A phenylalanine on a helix of the target, the acyl carrier protein from Marinobacter, marked the binding site, a hydrophobic patch bordered by acidic residues. All structures and binding outcomes here were computed, not measured.

Target sequence: MITEQQVKDAIIAAGIDVDVSTIGPQDDLGDHGIDSLDFFNLFLELEDVGGKKIPDEDIDKMNTIEAIIQFYAG

Starting minibinder: QEEEEERRRRRRAKARKIKESVKKSPALRELARRFFRRIIERRRRDGGAEAEEEIEALYELLDFIDELDNQ

Predicted structure:
Amino acid sequence: MITEQQVKDAIIAAGIDVDVSTIGPQDDLGDHGIDSLDFFNLFLELEDVGGKKIPDEDIDKMNTIEAIIQFYAG
Amino acid sequence: QEEEEERRRRRRAKARKIKESVKKSPALRELARRFFRRIIERRRRDGGAEAEEEIEALYELLDFIDELDNQ
């Protein structure tokens, strides 16, 4: 289980150049300039924090902070 | 357009980091392959110049991963 702040911290740790304070939890991350390479690096950080592999079917669905939180909530 | 050049430079740096990571871990290669193929499919439906640049970068990474797996 991870929090919205932990997701935002992971975005920063992934080296993504975005002001995380401007991202609402239901905002499409791609609309904030987060590209597919950014998403891959973000998922690497999240797997370290959450300790859980991301299934193929969930890769396309994790485009918002809320979706990421829900994935790790279980 | 200095913004576009900056964006492309950042993309290349991101790609380099991903290449280093997948060299170290077959599990990351499999994750990356699954991830990039799914994103390519989605971006193909979106269309546009930005999507095409992103797709091109993803194909380059898939190519690199395939070379590693064939060693």

That phenylalanine, target Phe40, lay against the binder's Ile18 in helix 1 and its Leu31, Ala32, Phe35 and Phe36 in helix 2. Around this core, binder Lys14 formed salt bridges with target Asp35 and Asp38. Below, residues belong to the binder unless labelled as the target's. The baseline is the best design so far, initially the starting one.

## Step 1: Arg11 and Ile18

Arg11 to Trp with Ile18 to Val, both in helix 1, was predicted to be equivalent to the baseline. Tryptophan settled against target Leu37, which arginine had only grazed, and valine kept isoleucine's contacts with target Leu37 and Phe40. Neither replacement was carried forward.

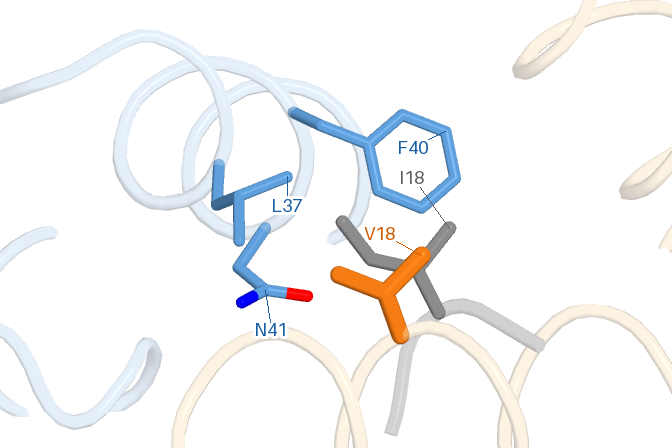
Ile18 to Val, with the old side chain in gray, the new in orange, and target Leu37, Phe40 and Asn41 in blue. Dashes in these pictures mark polar contacts in a single prediction; the discussion ignores those that don't recur across predictions.

## Step 2: Phe35 and Glu54

With Phe35 to Ile and Glu54 to Gln, the modelled binder performed like the baseline. The smaller isoleucine retained target Phe40 and Phe43 but lost target Phe39 and Ile59. In helix 3, glutamine preserved the hydrogen bonds to target Ser36, suggesting that they needed no charge. The baseline stood.

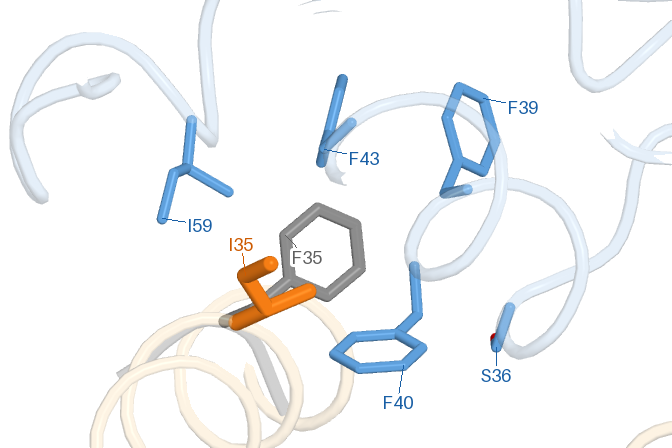
Phe35 to Ile beside target Phe39, Phe40, Phe43 and Ile59.

## Step 3: Ile39

After Ile39 to Tyr in helix 2, predicted binding remained comparable. Isoleucine had scarcely reached target Ser36 and Asp60, whereas the larger ring rested on target Ser36 and Phe39. Extra contact alone was evidently insufficient, and tyrosine was dropped.

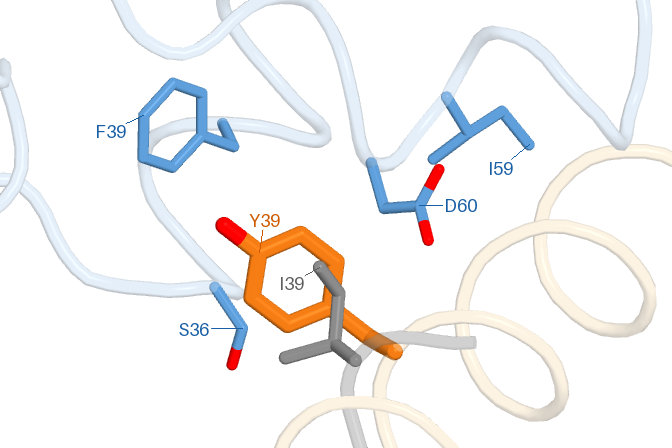
Ile39 to Tyr near target Ser36 and Phe39.

## Step 4: Arg34

Arg34 to Lys, in helix 2, left computed binding where it was. Lysine still touched target Asp56 but lost arginine's salt bridge to it, so that pairing probably contributed little. Arginine stayed.

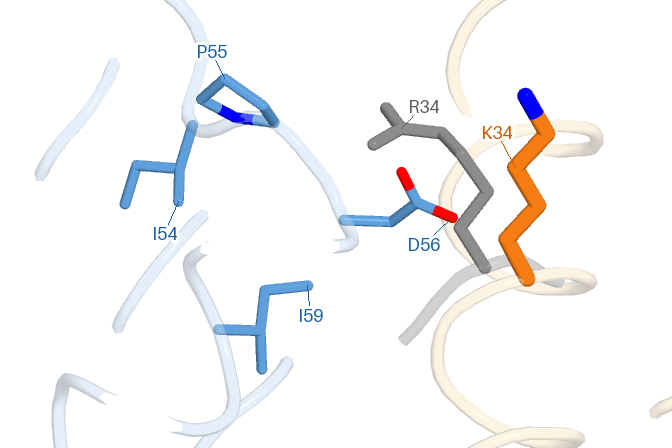
Arg34 to Lys beside target Asp56.

## Step 5: Arg38

With Arg38 to His introduced in helix 2, the expected affinity held steady. Histidine remained against target Ile59 and Asp60, exchanging the salt bridge to the aspartate for a hydrogen bond. A full positive charge seemed dispensable here, though histidine was not adopted.

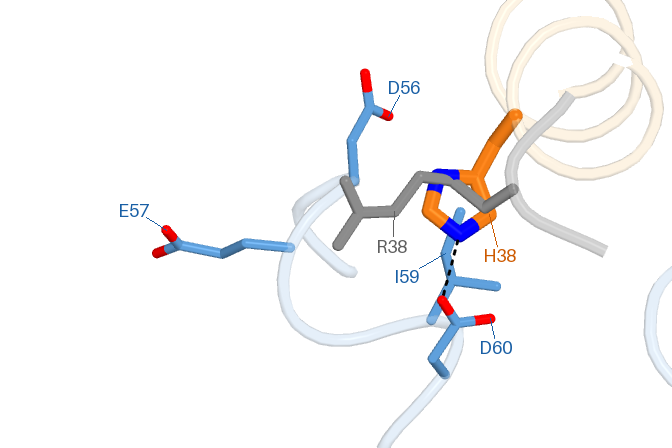
Arg38 to His near target Ile59 and Asp60.

## Step 6: Leu28 and Ala32

Leu28 to Ala with Ala32 to Glu, both in helix 2, gave no change in predicted affinity. Leucine had only brushed target Phe40 and Leu44, and alanine sat against the latter. Glu32 maintained the contact with target Phe40, perhaps through its nonpolar stem. Both were set aside.

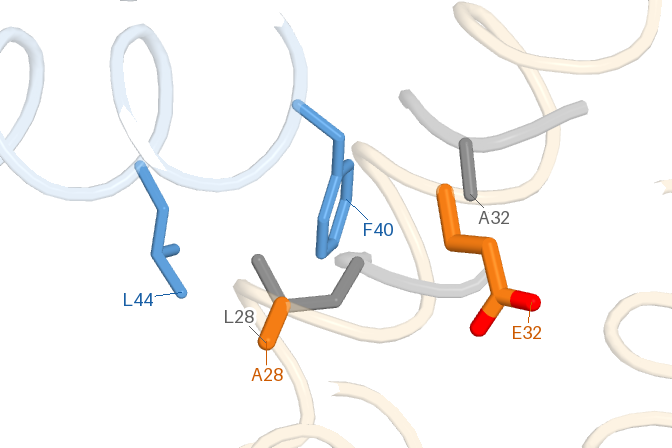
Leu28 to Ala and Ala32 to Glu beside target Phe40 and Leu44.

## Step 7: Arg8 and Leu31

Arg8 to Val with Leu31 to Ala was computed to match the baseline. Position 8, in helix 1, had no lasting target contact in either form. Ala31 gave up most of leucine's contact with target Phe40, implying that this bulk was expendable. Neither was retained.

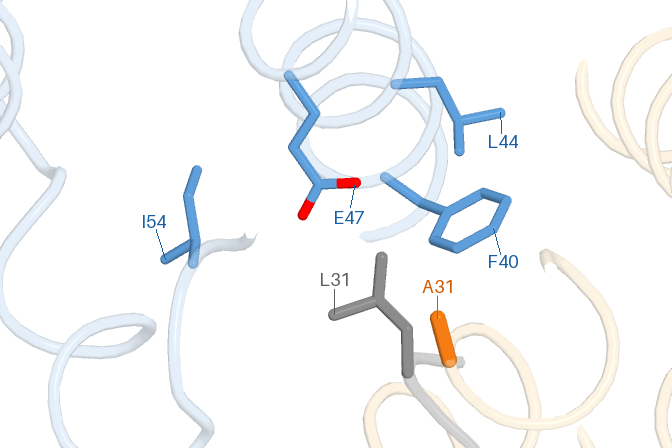
Leu31 to Ala near target Phe40, Leu44 and Glu47.

## Step 8: Arg34 and Arg42

Carrying Arg34 to Glu and Arg42 to Tyr in helix 2, the binder was predicted to perform like the baseline. Glu34 put a like charge beside target Asp56 in place of a salt bridge. Tyr42 leaned on target Asp60, which Arg42 had hardly touched, while Arg38 lost its bridge there. Gains and losses may have cancelled, and the baseline remained.

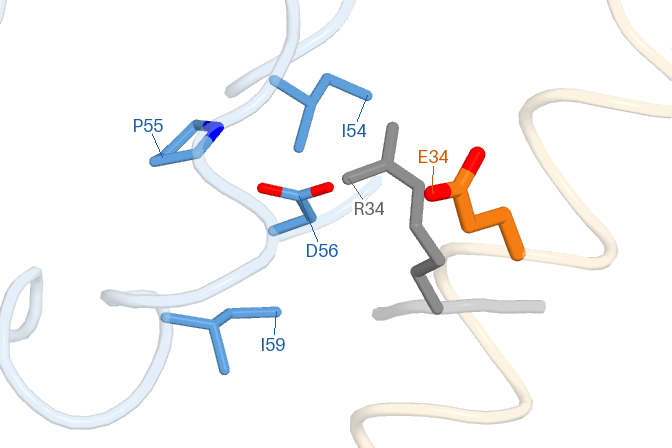
Arg34 to Glu beside target Asp56.

## Step 9: Ile39 and Glu54

After Ile39 to Lys and Glu54 to Ser, modelled binding stayed comparable. Lysine turned a marginal contact with target Asp60 into a salt bridge, but the short serine lost the hydrogen bonds to target Ser36. One possibly offset the other, and neither was kept.

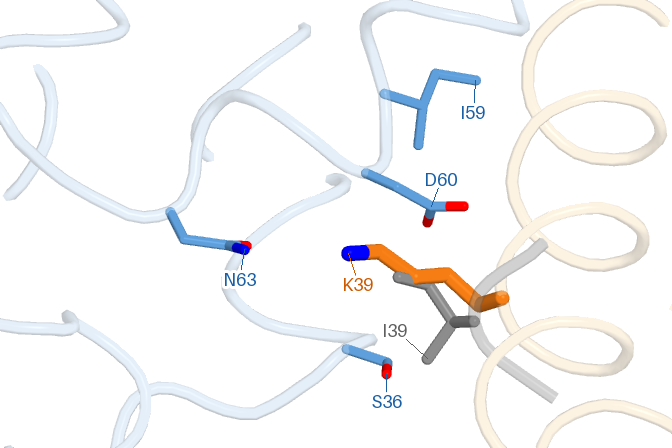
Ile39 to Lys near target Ser36 and Asp60.

## Step 10: Ile39

Ile39 to Thr left predicted binding unchanged. The small, polar threonine sat more firmly against target Ser36 than isoleucine had. As with tyrosine, that contact brought no evident benefit, so isoleucine stayed.

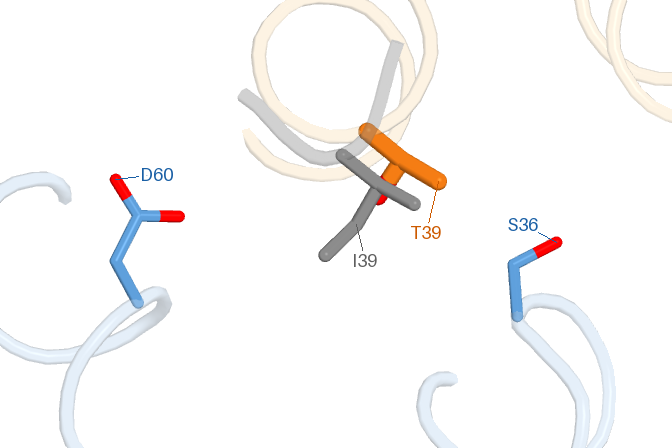
Ile39 to Thr near target Ser36 and Asp60.

## Step 11: Val22 and Phe35

With Val22 to Leu and Phe35 to Ile introduced, computed affinity held steady. Neither side chain at position 22, in helix 1, engaged the target consistently. Ile35 lost target Phe39 but held target Phe40, Phe43 and Ile59, again suggesting that an aromatic ring was optional. The pair was not carried forward.

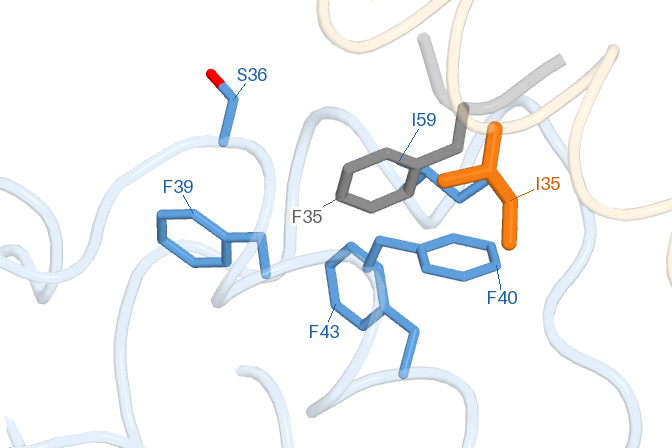
Phe35 to Ile among target Phe39, Phe40, Phe43 and Ile59.

## Step 12: Phe35 and Ile39

Phe35 to Ile with Ile39 to Leu brought a gain in predicted affinity and became the baseline. Ile35 made the same contacts as in step 11, while Leu39 reached target Phe40, which Ile39 had not. Arg42 also gained contact with target Phe39 and a hydrogen bond to the backbone of target Ile59.

The two aliphatic side chains may have fitted the aromatic patch better together. Ile35 had brought no gain with other partners, but Leu39 was never tried alone, so the credit belonged to the pair.

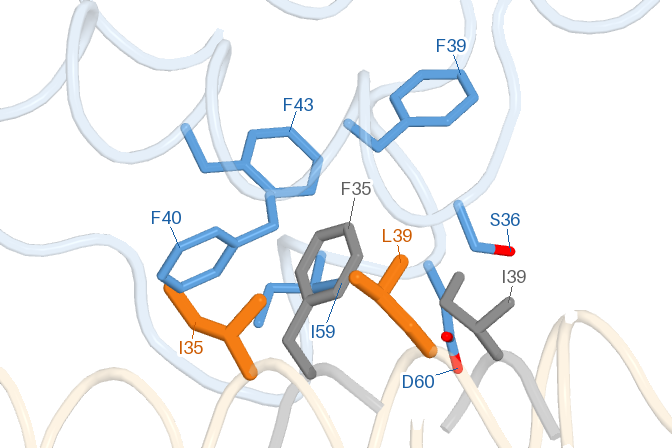
Phe35 to Ile and Ile39 to Leu beside target Phe39, Phe40, Phe43 and Ile59.

## Step 13: Arg11 and Glu54

Arg11 to Val with Glu54 to Trp was predicted to be far worse than the baseline and was discarded. Arg11 had grazed target Leu37, and Glu54 had hydrogen-bonded to target Ser36. The variant could not be placed reliably on the target, so no new contacts explained the loss. A bulky ring at that polar spot was one plausible cause, although the valine could not be excluded.

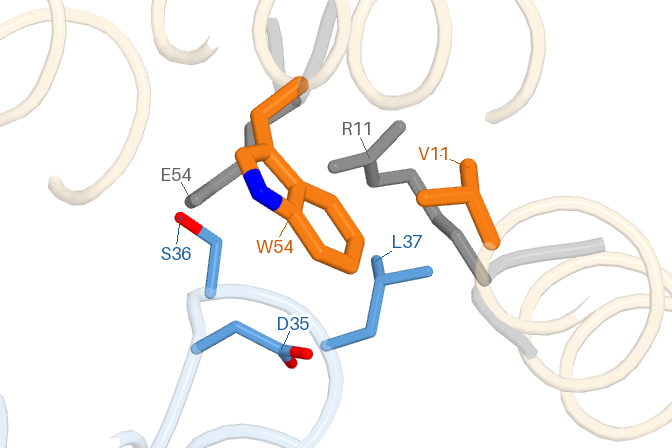
Glu54 to Trp and Arg11 to Val, with target Asp35, Ser36 and Leu37.

## Step 14: Leu31 and Arg43

With Leu31 to Ala and Arg43 to Tyr in helix 2, the modelled binder outperformed the baseline, and both were kept. Leu31 had by then been resting on target Glu47, whereas alanine merely brushed target Leu44. Tyr43 lay against target Ser36 and hydrogen-bonded to its backbone, where arginine had made only faint contact. Arg42 added a hydrogen bond to the backbone of target Met62. Given step 7, tyrosine seemed the likelier contributor, but it was not tested alone.

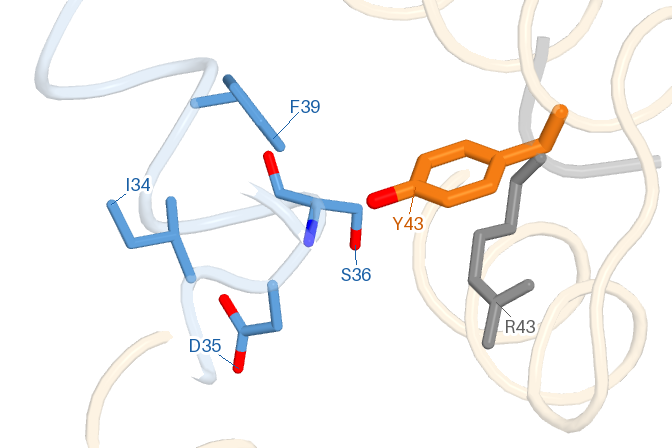
Arg43 to Tyr near target Asp35, Ser36 and Phe39.

## Step 15: Ile35 and Glu54

After Ile35 to Val and Glu54 to Asp, predicted binding deteriorated, and the pair was rejected. Each side chain became one carbon shorter. Valine kept target Phe40 but lost target Phe43 and Leu44. Aspartate still hydrogen-bonded to target Ser36, though no longer to its backbone. Reach probably mattered at one or both positions.

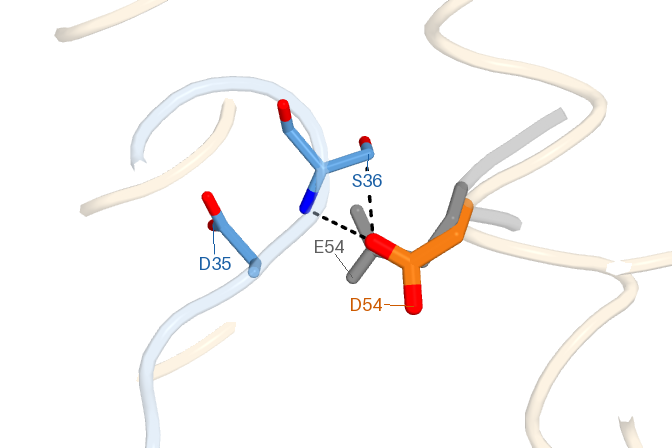
Glu54 to Asp beside target Asp35 and Ser36.

## Step 16: Arg38

Arg38 to Pro shifted computed binding favorably and was kept. Proline stayed against target Asp56 and Ile59 but gave up the salt bridge to target Asp60. Meanwhile, Ile35 and Leu39 both gained contact with target Ile59, and Leu39 also reached target Phe43. Proline usually disrupts helices, but here it may have adjusted helix 2 so that its hydrophobic face sat closer.

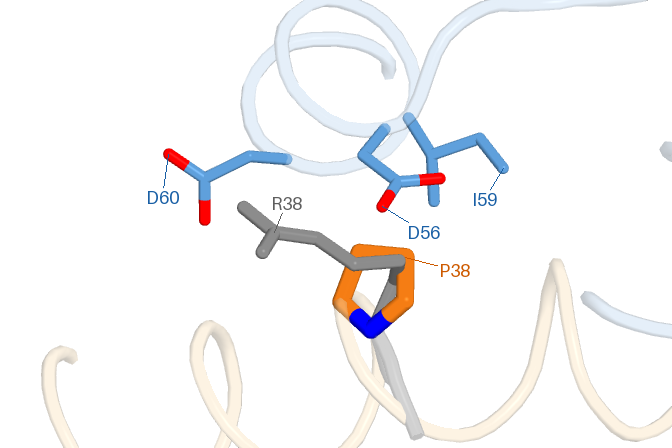
Arg38 to Pro near target Asp56, Ile59 and Asp60.

## The resulting design

The best design combined Leu31 to Ala, Phe35 to Ile, Arg38 to Pro, Ile39 to Leu and Arg43 to Tyr, all in helix 2. It was predicted to bind far better than the starting design.

Final sequence: QEEEEERRRRRRAKARKIKESVKKSPALREAARRIFRPLIERYRRDGGAEAEEEIEALYELLDFIDELDNQ

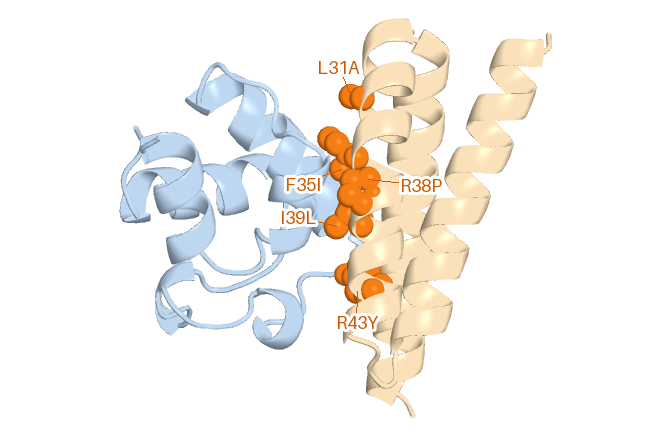
The final complex, with the target in pale blue, the binder in pale orange and the replaced side chains as orange spheres.

## What this target wants

The predictions favored close hydrophobic coverage of target Phe40, Phe43 and Ile59 by Ile35 and Leu39 together, with Ile18, Ala32 and Phe36 also surrounding target Phe40. At position 38, they preferred proline to a salt-bridging arginine.

At the rim, the favored design met target Ser36 with side chains long enough to hydrogen-bond to its backbone, Tyr43 and Glu54. Arg42 bonded to the backbone of target Ile59 and Met62, and Lys14, which was never varied, paired with target Asp35 and Asp38.

The predictions argued against shortening Ile35 and Glu54 together, and strongly against Trp54 combined with Val11. Making or breaking salt bridges from helix 2 seemed to matter less than fitting the hydrophobic patch and reaching the backbone beside it.